# A minibinder against a bacterial Fic family protein

The target was a bacterial Fic family protein, possibly represented here by a single domain.

Target sequence: MSQHVEYLTFSDNALRMAFPAPVMDYSEGTPQVDQLILNLEMELSRDDIQEKLGLSDRKNFRKNYLNPAIESGLIEYTIPDSPNHPNQKYRLTQSGKAYKNKLEK

The site spanned a loop around target Y26 to T30 and helical surfaces bearing P68, E71, S72 and S95 to K102. A 79-residue minibinder with four helices faced it.

Starting binder: SKEEAERLKERIAEILKSFPPEFAETNSKIYELFKEDDSKNFVRMQLYAAQLRKSTGDKKLKRLLRSLSEAYLEYFILQ

Modelled complex:
């Protein structure tokens, strides 16, 4: 259990103004984001990505796979001006393509 | 090239040292992890920069975080 979990449960506003928790367990990498990146080709909807990864828990998929991939800049919305667009899909950014290439080496 | 990679590594170190002193412990840990295995830490480094950019109103800190994220990406691509 790391200290950054305690920071995340404090309060949303206080956490947004606080400094990030120490990077204690980063030696393990990011296997969930890596799995998403390796399986994303062309453009896929949120539900198609979740299905391709074999994940049934939407909260877990969003928290540990989708949101970190977006926040890290590896994937992007295809319709950035309308986040809730019914035809919204996701694609690799230029950074995401470079990252995927390194993973496949 | 090796020379480009070493320049980026030095730039990343300089950016990390330019943060306000309250980040010194965290940034020191990030830099040590970067030196050990950059493939495992790339996404976590980008998340650190992105999450902190969203949580601060400090324009100088936002600029440092963007520079850090960009430099780290460039370095990672060269490896």
């Amino acid at each position: 259990m790391s200290q950054h979990v305690e920071y995340l449960t404090f309060s949303d506003n206080a956490l947004r103004m606080a400094f990030p928790a120490p990077v204690m367990d980063y030696s393990e990498g990011t296997p969930q984001v890596d799995q998403l990146i390796l399986n994303l080709e062309m453009e896929l909807s949120r539900d198609d990505i979740q299905e391709k990864l074999g994940l049934s828990d939407r909260k877990n998929f969003r928290k540990n796979y989708l949101n970190p991939a977006i926040e890290s800049g590896l994937i992007e919305y295809t319709i950035p001006d309308s986040p809730n667009h019914p035809n919204q899909k996701y694609r690799l950014t230029q950074s995401g393509k470079a990252y995927k290439n390194k993973l496949e080496k | 090239s090796k020379e480009e990679a070493e320049r980026l590594k030095e730039r990343i170190a300089e950016i990390l040292k330019s943060f306000p002193p309250e980040f010194a412990e965290t940034n020191s840990k990030i830099y040590e992890l970067f030196k050990e295995d950059d493939s495992k830490n790339f996404v976590r480094m980008q998340l650190y920069a992105a999450q902190l950019r969203k949580s601060t109103g400090d324009k100088k800190l936002k600029r440092l975080l963007r520079s850090l994220s960009e430099a780290y990406l460039e370095y990672f691509i060269l490896q």

Every structure and outcome here was computed, and none came from an assay. Each variant was compared with its parent, the best design up to that point. Substitutions always refer to the binder.

## Helices 3 and 4 and their surroundings

S39A scored below the starting design. Binder S39, in helix 3, had only grazed target Y99, and with alanine the complex could not be placed reliably. Alanine lacks serine's hydroxyl, but so faint a contact did not explain the loss.

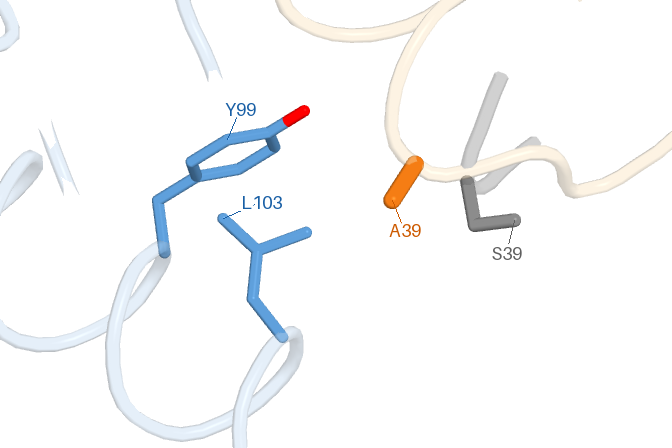
S39A (old side chain gray, new orange) is shown on the parent's pose near target Y99 and L103 (blue). Dashes in these pictures mark polar contacts in a single prediction; some don't hold up in repeat predictions, and the text doesn't count them.

Y72L came out ahead in the prediction and became the parent. Neither residue at this helix 4 position touched the target steadily. The pose shifted, and binder K40 and R44 lost contacts with target G29, so any benefit of the smaller, aliphatic leucine was presumably indirect.

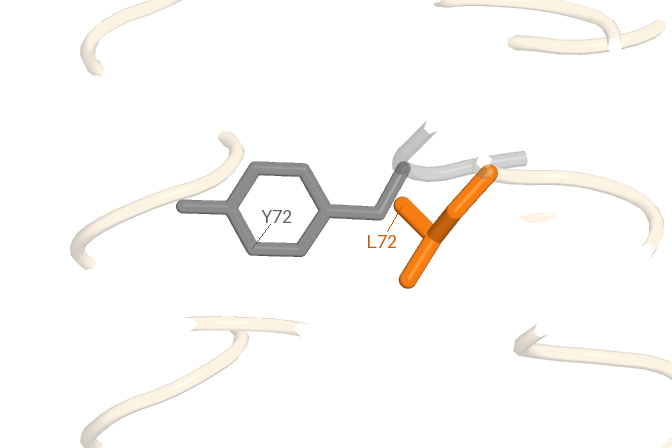
Y72L is shown with no target residue close enough to draw.

Y48W with Q51Y was a large predicted loss. In helix 3, binder Y48 had packed against target Y26 and hydrogen-bonded to its backbone, while binder Q51 rested on target P22. No dependable pose remained. Losing the Y48 hydroxyl or crowding the loop with larger rings could have been responsible.

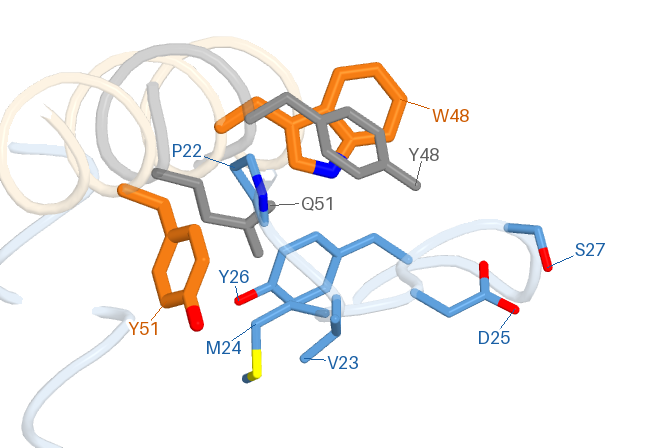
Y48W and Q51Y are shown on the parent's pose beside target P22 to S27.

E14K, T26I and Q79N together scored about level with the parent, which was kept. Binder positions 14 and 26, in helices 1 and 2, had no steady target contact before or after. At the binder's tail, a light touch on target K102 became a backbone hydrogen bond, and binder Q51 met target V23 in a shifted pose, without net benefit.

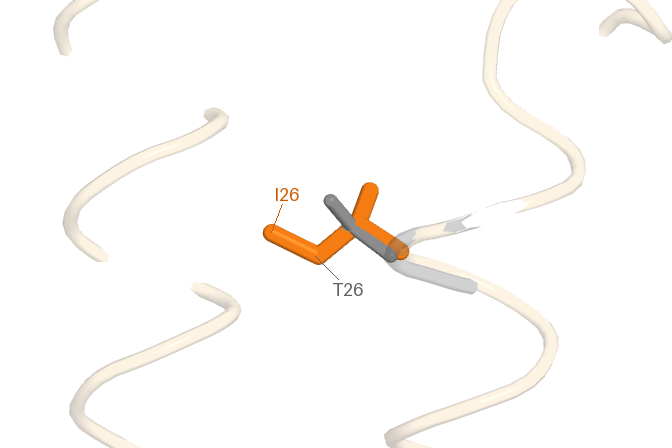
T26I is shown with the parent laid onto the new pose and no target residue nearby.

## The face toward the target's Y26 loop

The combination of E25V, R44V and I77D was expected to hurt greatly, and it gave no trustworthy pose. Binder R44, in helix 3, had hydrogen-bonded to the backbone of target Y26 and S27 and packed on Y26 and G29, a reach that valine lacks. Aspartate also put a charge where binder I77 had brushed target A98, while binder E25 had no steady partner. The effects could not be separated.

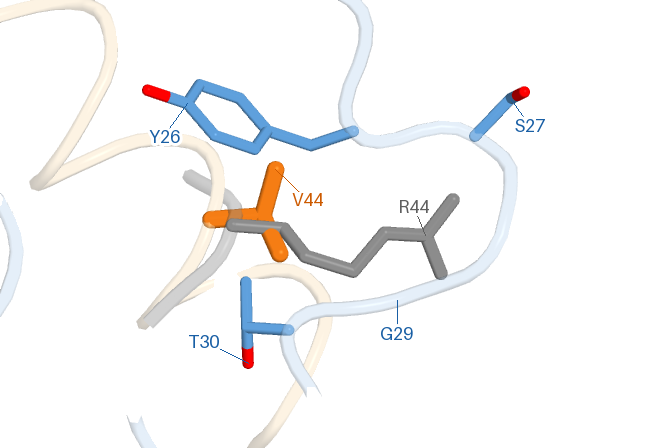
R44V is shown on the parent's pose near target Y26, S27, G29 and T30.

K29F, Y48L and K54N came out far behind as a set, with no reliable placement. Leucine removed the ring and hydroxyl that binder Y48 had presented to target Y26, and neutral asparagine could not preserve binder K54's salt bridge with target E71. Either loss might have mattered, and binder K29 had made no steady contact.

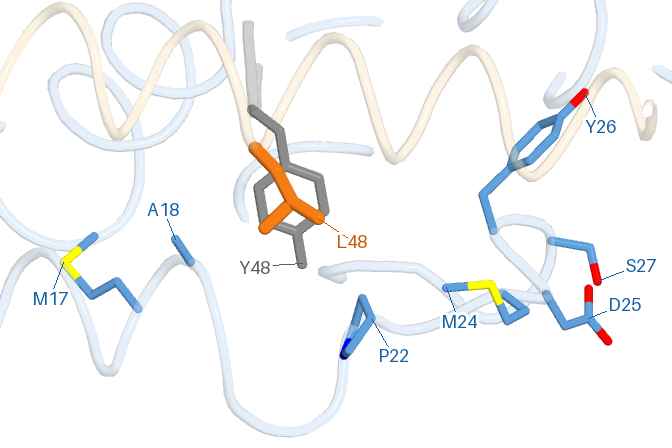
Y48L is shown near target M17, A18, P22 and M24 to S27.

T26I alone left the prediction essentially unchanged and was not retained. This helix 2 position again had no steady partner. The pose moved, bringing binder F76 against target S95 and binder I77 against target Q94, so new contacts did not guarantee a gain.

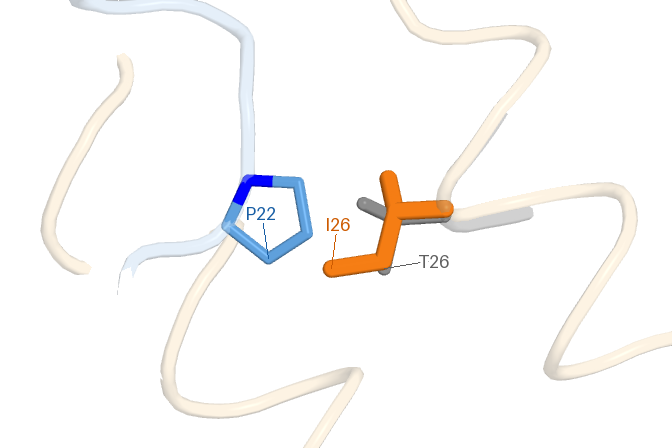
T26I is shown with target P22.

F23Y with R44E scored far below the parent, and the pose became uncertain. Binder F23 had no steady contact, whereas R44 had lain along target Y26, S27 and G29. Glutamate cannot donate arginine's hydrogen bonds, and its charge might have suited this acidic loop poorly, though it was not tested alone.

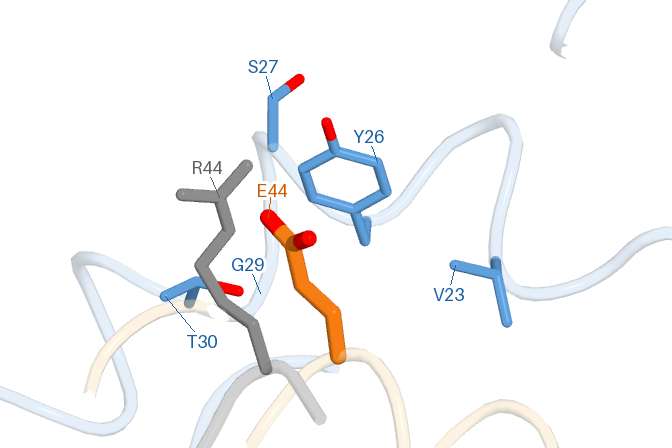
R44E is shown near target V23, Y26, S27, G29 and T30.

## The center of the interface and the helices behind it

Pairing E22H with L47M produced a large predicted loss and no credible pose. Binder L47, in helix 3, had packed among target Y26, P68, E71 and S72, while binder E22 had no steady contact. Longer, more flexible methionine may have fitted less well than branched leucine, but the histidine could also have contributed.

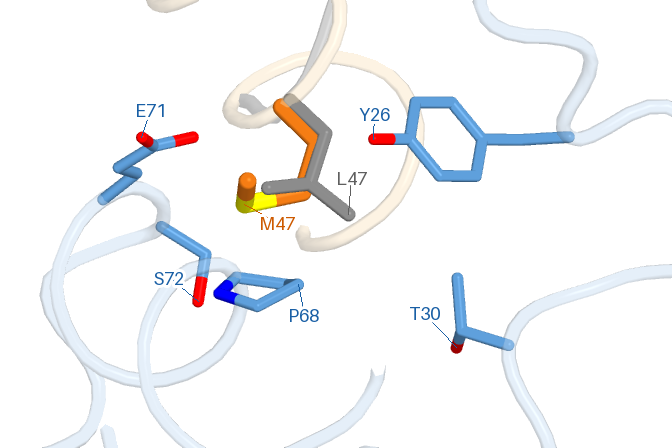
L47M is shown on the parent's pose among target Y26, T30, P68, E71 and S72.

The variant carrying L16M, S18G and F23M was expected to be a stronger binder, and all three were carried forward. None of these positions in helices 1 and 2 contacted the target steadily, before or after. In the shifted pose, binder F76 gained target S95 and binder I77 gained target Q94. Similar contacts had brought no gain with T26I, so the cause remained unclear.

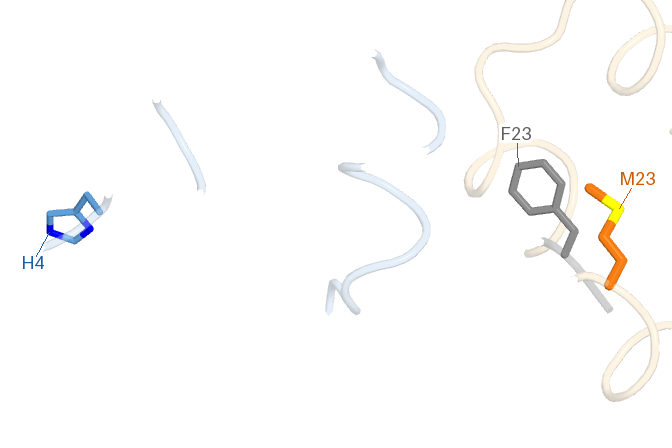
F23M is shown with target H4.

A50K with I77V fell far behind in the prediction. Lysine turned a glancing contact with target E71 into packing, but no salt bridge appeared. In helix 4, binder I77 had packed on target Q94 and S95, whereas the shorter valine only skimmed Q94. Binder V43 gained target V33, and binder F42 lost target S95. Thinner packing on that target helix was a plausible cause, though not an isolated one.

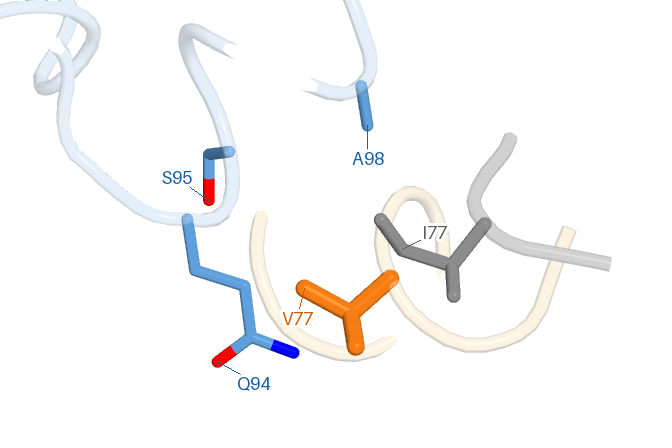
I77V is shown beside target Q94, S95 and A98.

K9F was a predicted gain and gave the next parent. Neither side chain at this helix 1 position had a steady target contact. As the pose shifted, binder F42 traded target L74 and S95 for Y99, binder V43 traded target L74 for V33, and binder P20 met target A18. The hydrophobic ring may have altered the binder's own packing and thus how it sat.

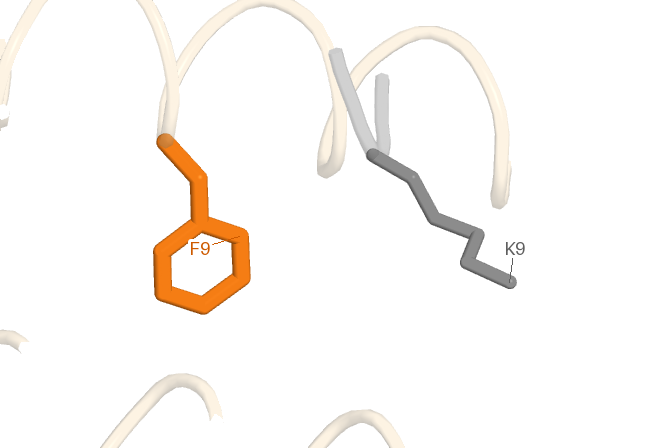
K9F is shown with the parent laid onto the new pose and no target residue nearby.

F19Y with R44L scored above the parent, and both were kept. Binder loop position 19 exchanged faint contacts with target E6, M17 and A18 for a faint one with H4. Leucine at 44 still packed on target Y26 but gave up G29 and the hydrogen bond to S27. The shifted pose also lost binder P20's contact with target A18 and the hydrogen bonds from binder Y48 and S55 to the backbone of target Y26 and F19, respectively.

Arginine was therefore dispensable in this setting. Leucine may have covered target Y26 better than short valine or charged glutamate could, although each came with other substitutions.

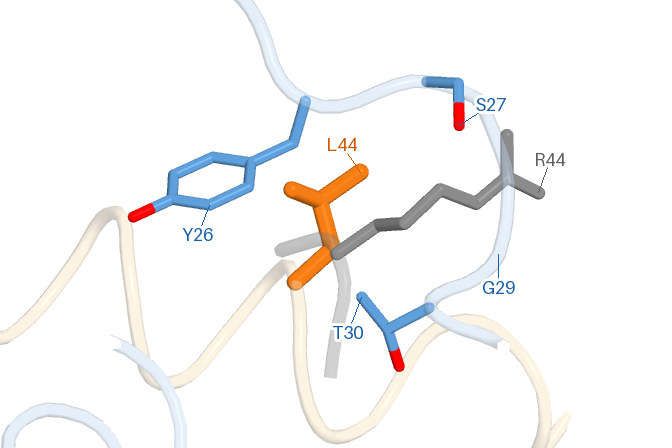
R44L is shown beside target Y26, S27, G29 and T30.

## Along helices 4 and 3

I77M was expected to be a much weaker binder. Methionine kept isoleucine's packing on target A98, Y99 and K102 and added S95, but the pose moved. Binder S39 gained target K102, and binder F42 and V43 gained target L74. Meanwhile, binder F42, L47 and L73 lost target Y99, E71 and S95, respectively. Isoleucine's particular shape seemed to matter more than extra reach.

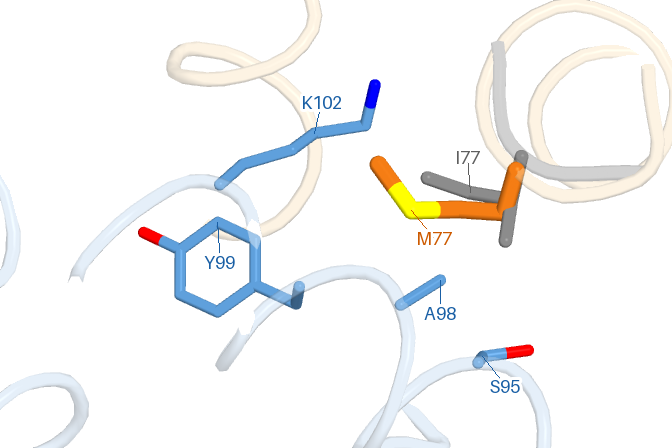
I77M is shown near target S95, A98, Y99 and K102, with the parent laid onto the new pose.

Y19F, L73Y and L78A together scored far below the parent. Binder position 19 left target H4 to pack on F10. In helix 4, tyrosine at 73 added target A98 to the existing S95 contact, while alanine at 78 lost a light touch on A98. Binder I77 slipped off target K102, perhaps because the bulky ring displaced the helix.

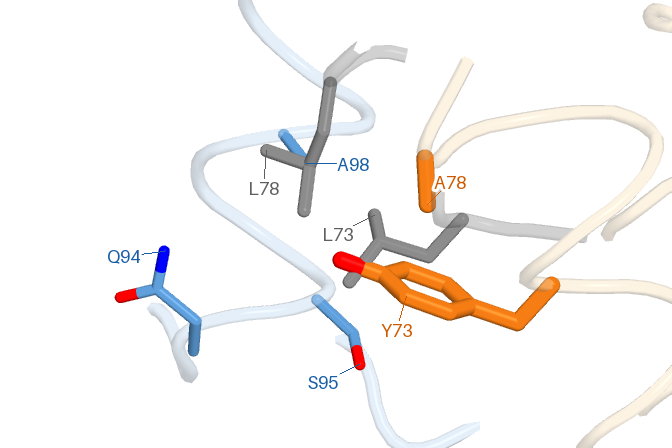
L73Y and L78A are shown beside target Q94, S95 and A98.

L47E alone caused a large predicted loss, leaving no reliable pose. Binder L47 had packed on target P68, E71 and S72. Glutamate probably replaced a snug nonpolar contact with a partly buried charge beside the like-charged E71.

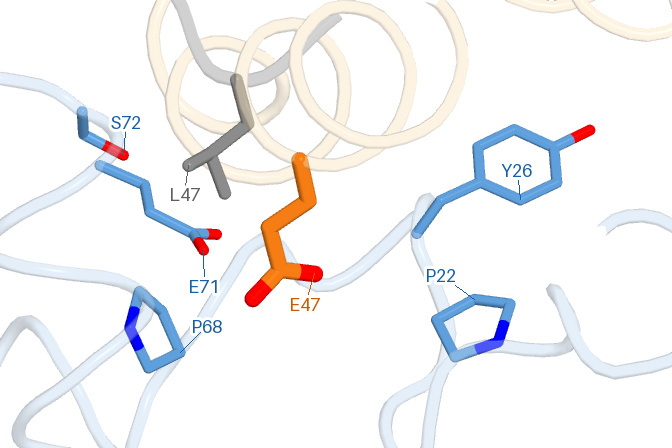
L47E is shown among target P22, Y26, P68, E71 and S72.

K40R with Q51Y came out far behind in the prediction. In helix 3, arginine extended a faint contact with target G29 to S27 and T30. Binder position 51 went from grazing target P20 to packing on L15, and binder I30 and L44 met target F19 as the pose shifted. Both variants containing Q51Y fared badly, suggesting that the ring fitted poorly, though neither isolated it.

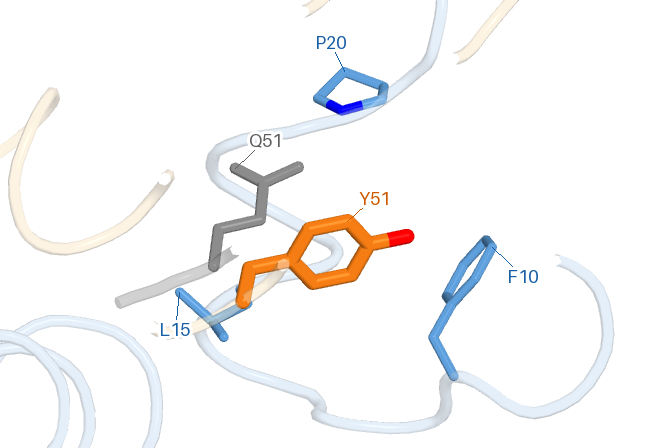
Q51Y is shown near target F10, L15 and P20.

## What the target wanted

The best design combined K9F, L16M, S18G, F19Y, F23M, R44L and Y72L. It scored far above the start and had a confidently modelled interface.

Final binder: SKEEAERLFERIAEIMKGYPPEMAETNSKIYELFKEDDSKNFVLMQLYAAQLRKSTGDKKLKRLLRSLSEALLEYFILQ

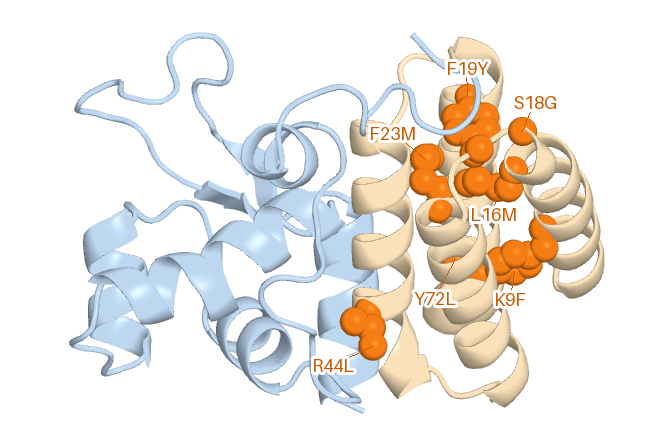
The final complex is shown with the target pale blue, the binder pale orange and the substituted side chains as orange spheres.

The predictions favored a largely nonpolar helix 3 face: binder F42 on target Y99, V43 on target T30, V33 and Y99, L44 on target Y26, and L47 on target P68, E71 and S72. Beside these, binder Q46 packed on target S72, and positively charged K54 paired with target E71. In helix 4, they favored aliphatic side chains, with binder L73 on target S95 and I77 on target A98, Y99 and K102. Backbone hydrogen bonds joined binder G18 to target H4 and binder F76 to target K102, while binder E22 packed on target F19.

The clearest substitutions to avoid were glutamate at binder position 47, methionine at 77 and, less severely, alanine at 39. Evidence from combinations also argued for keeping binder Y48 and K54 and avoiding tyrosine at 51 or 73. Several predicted gains arose at positions without steady target contact, so the predictions appeared to favor a well-seated helical bundle over simply adding contacts.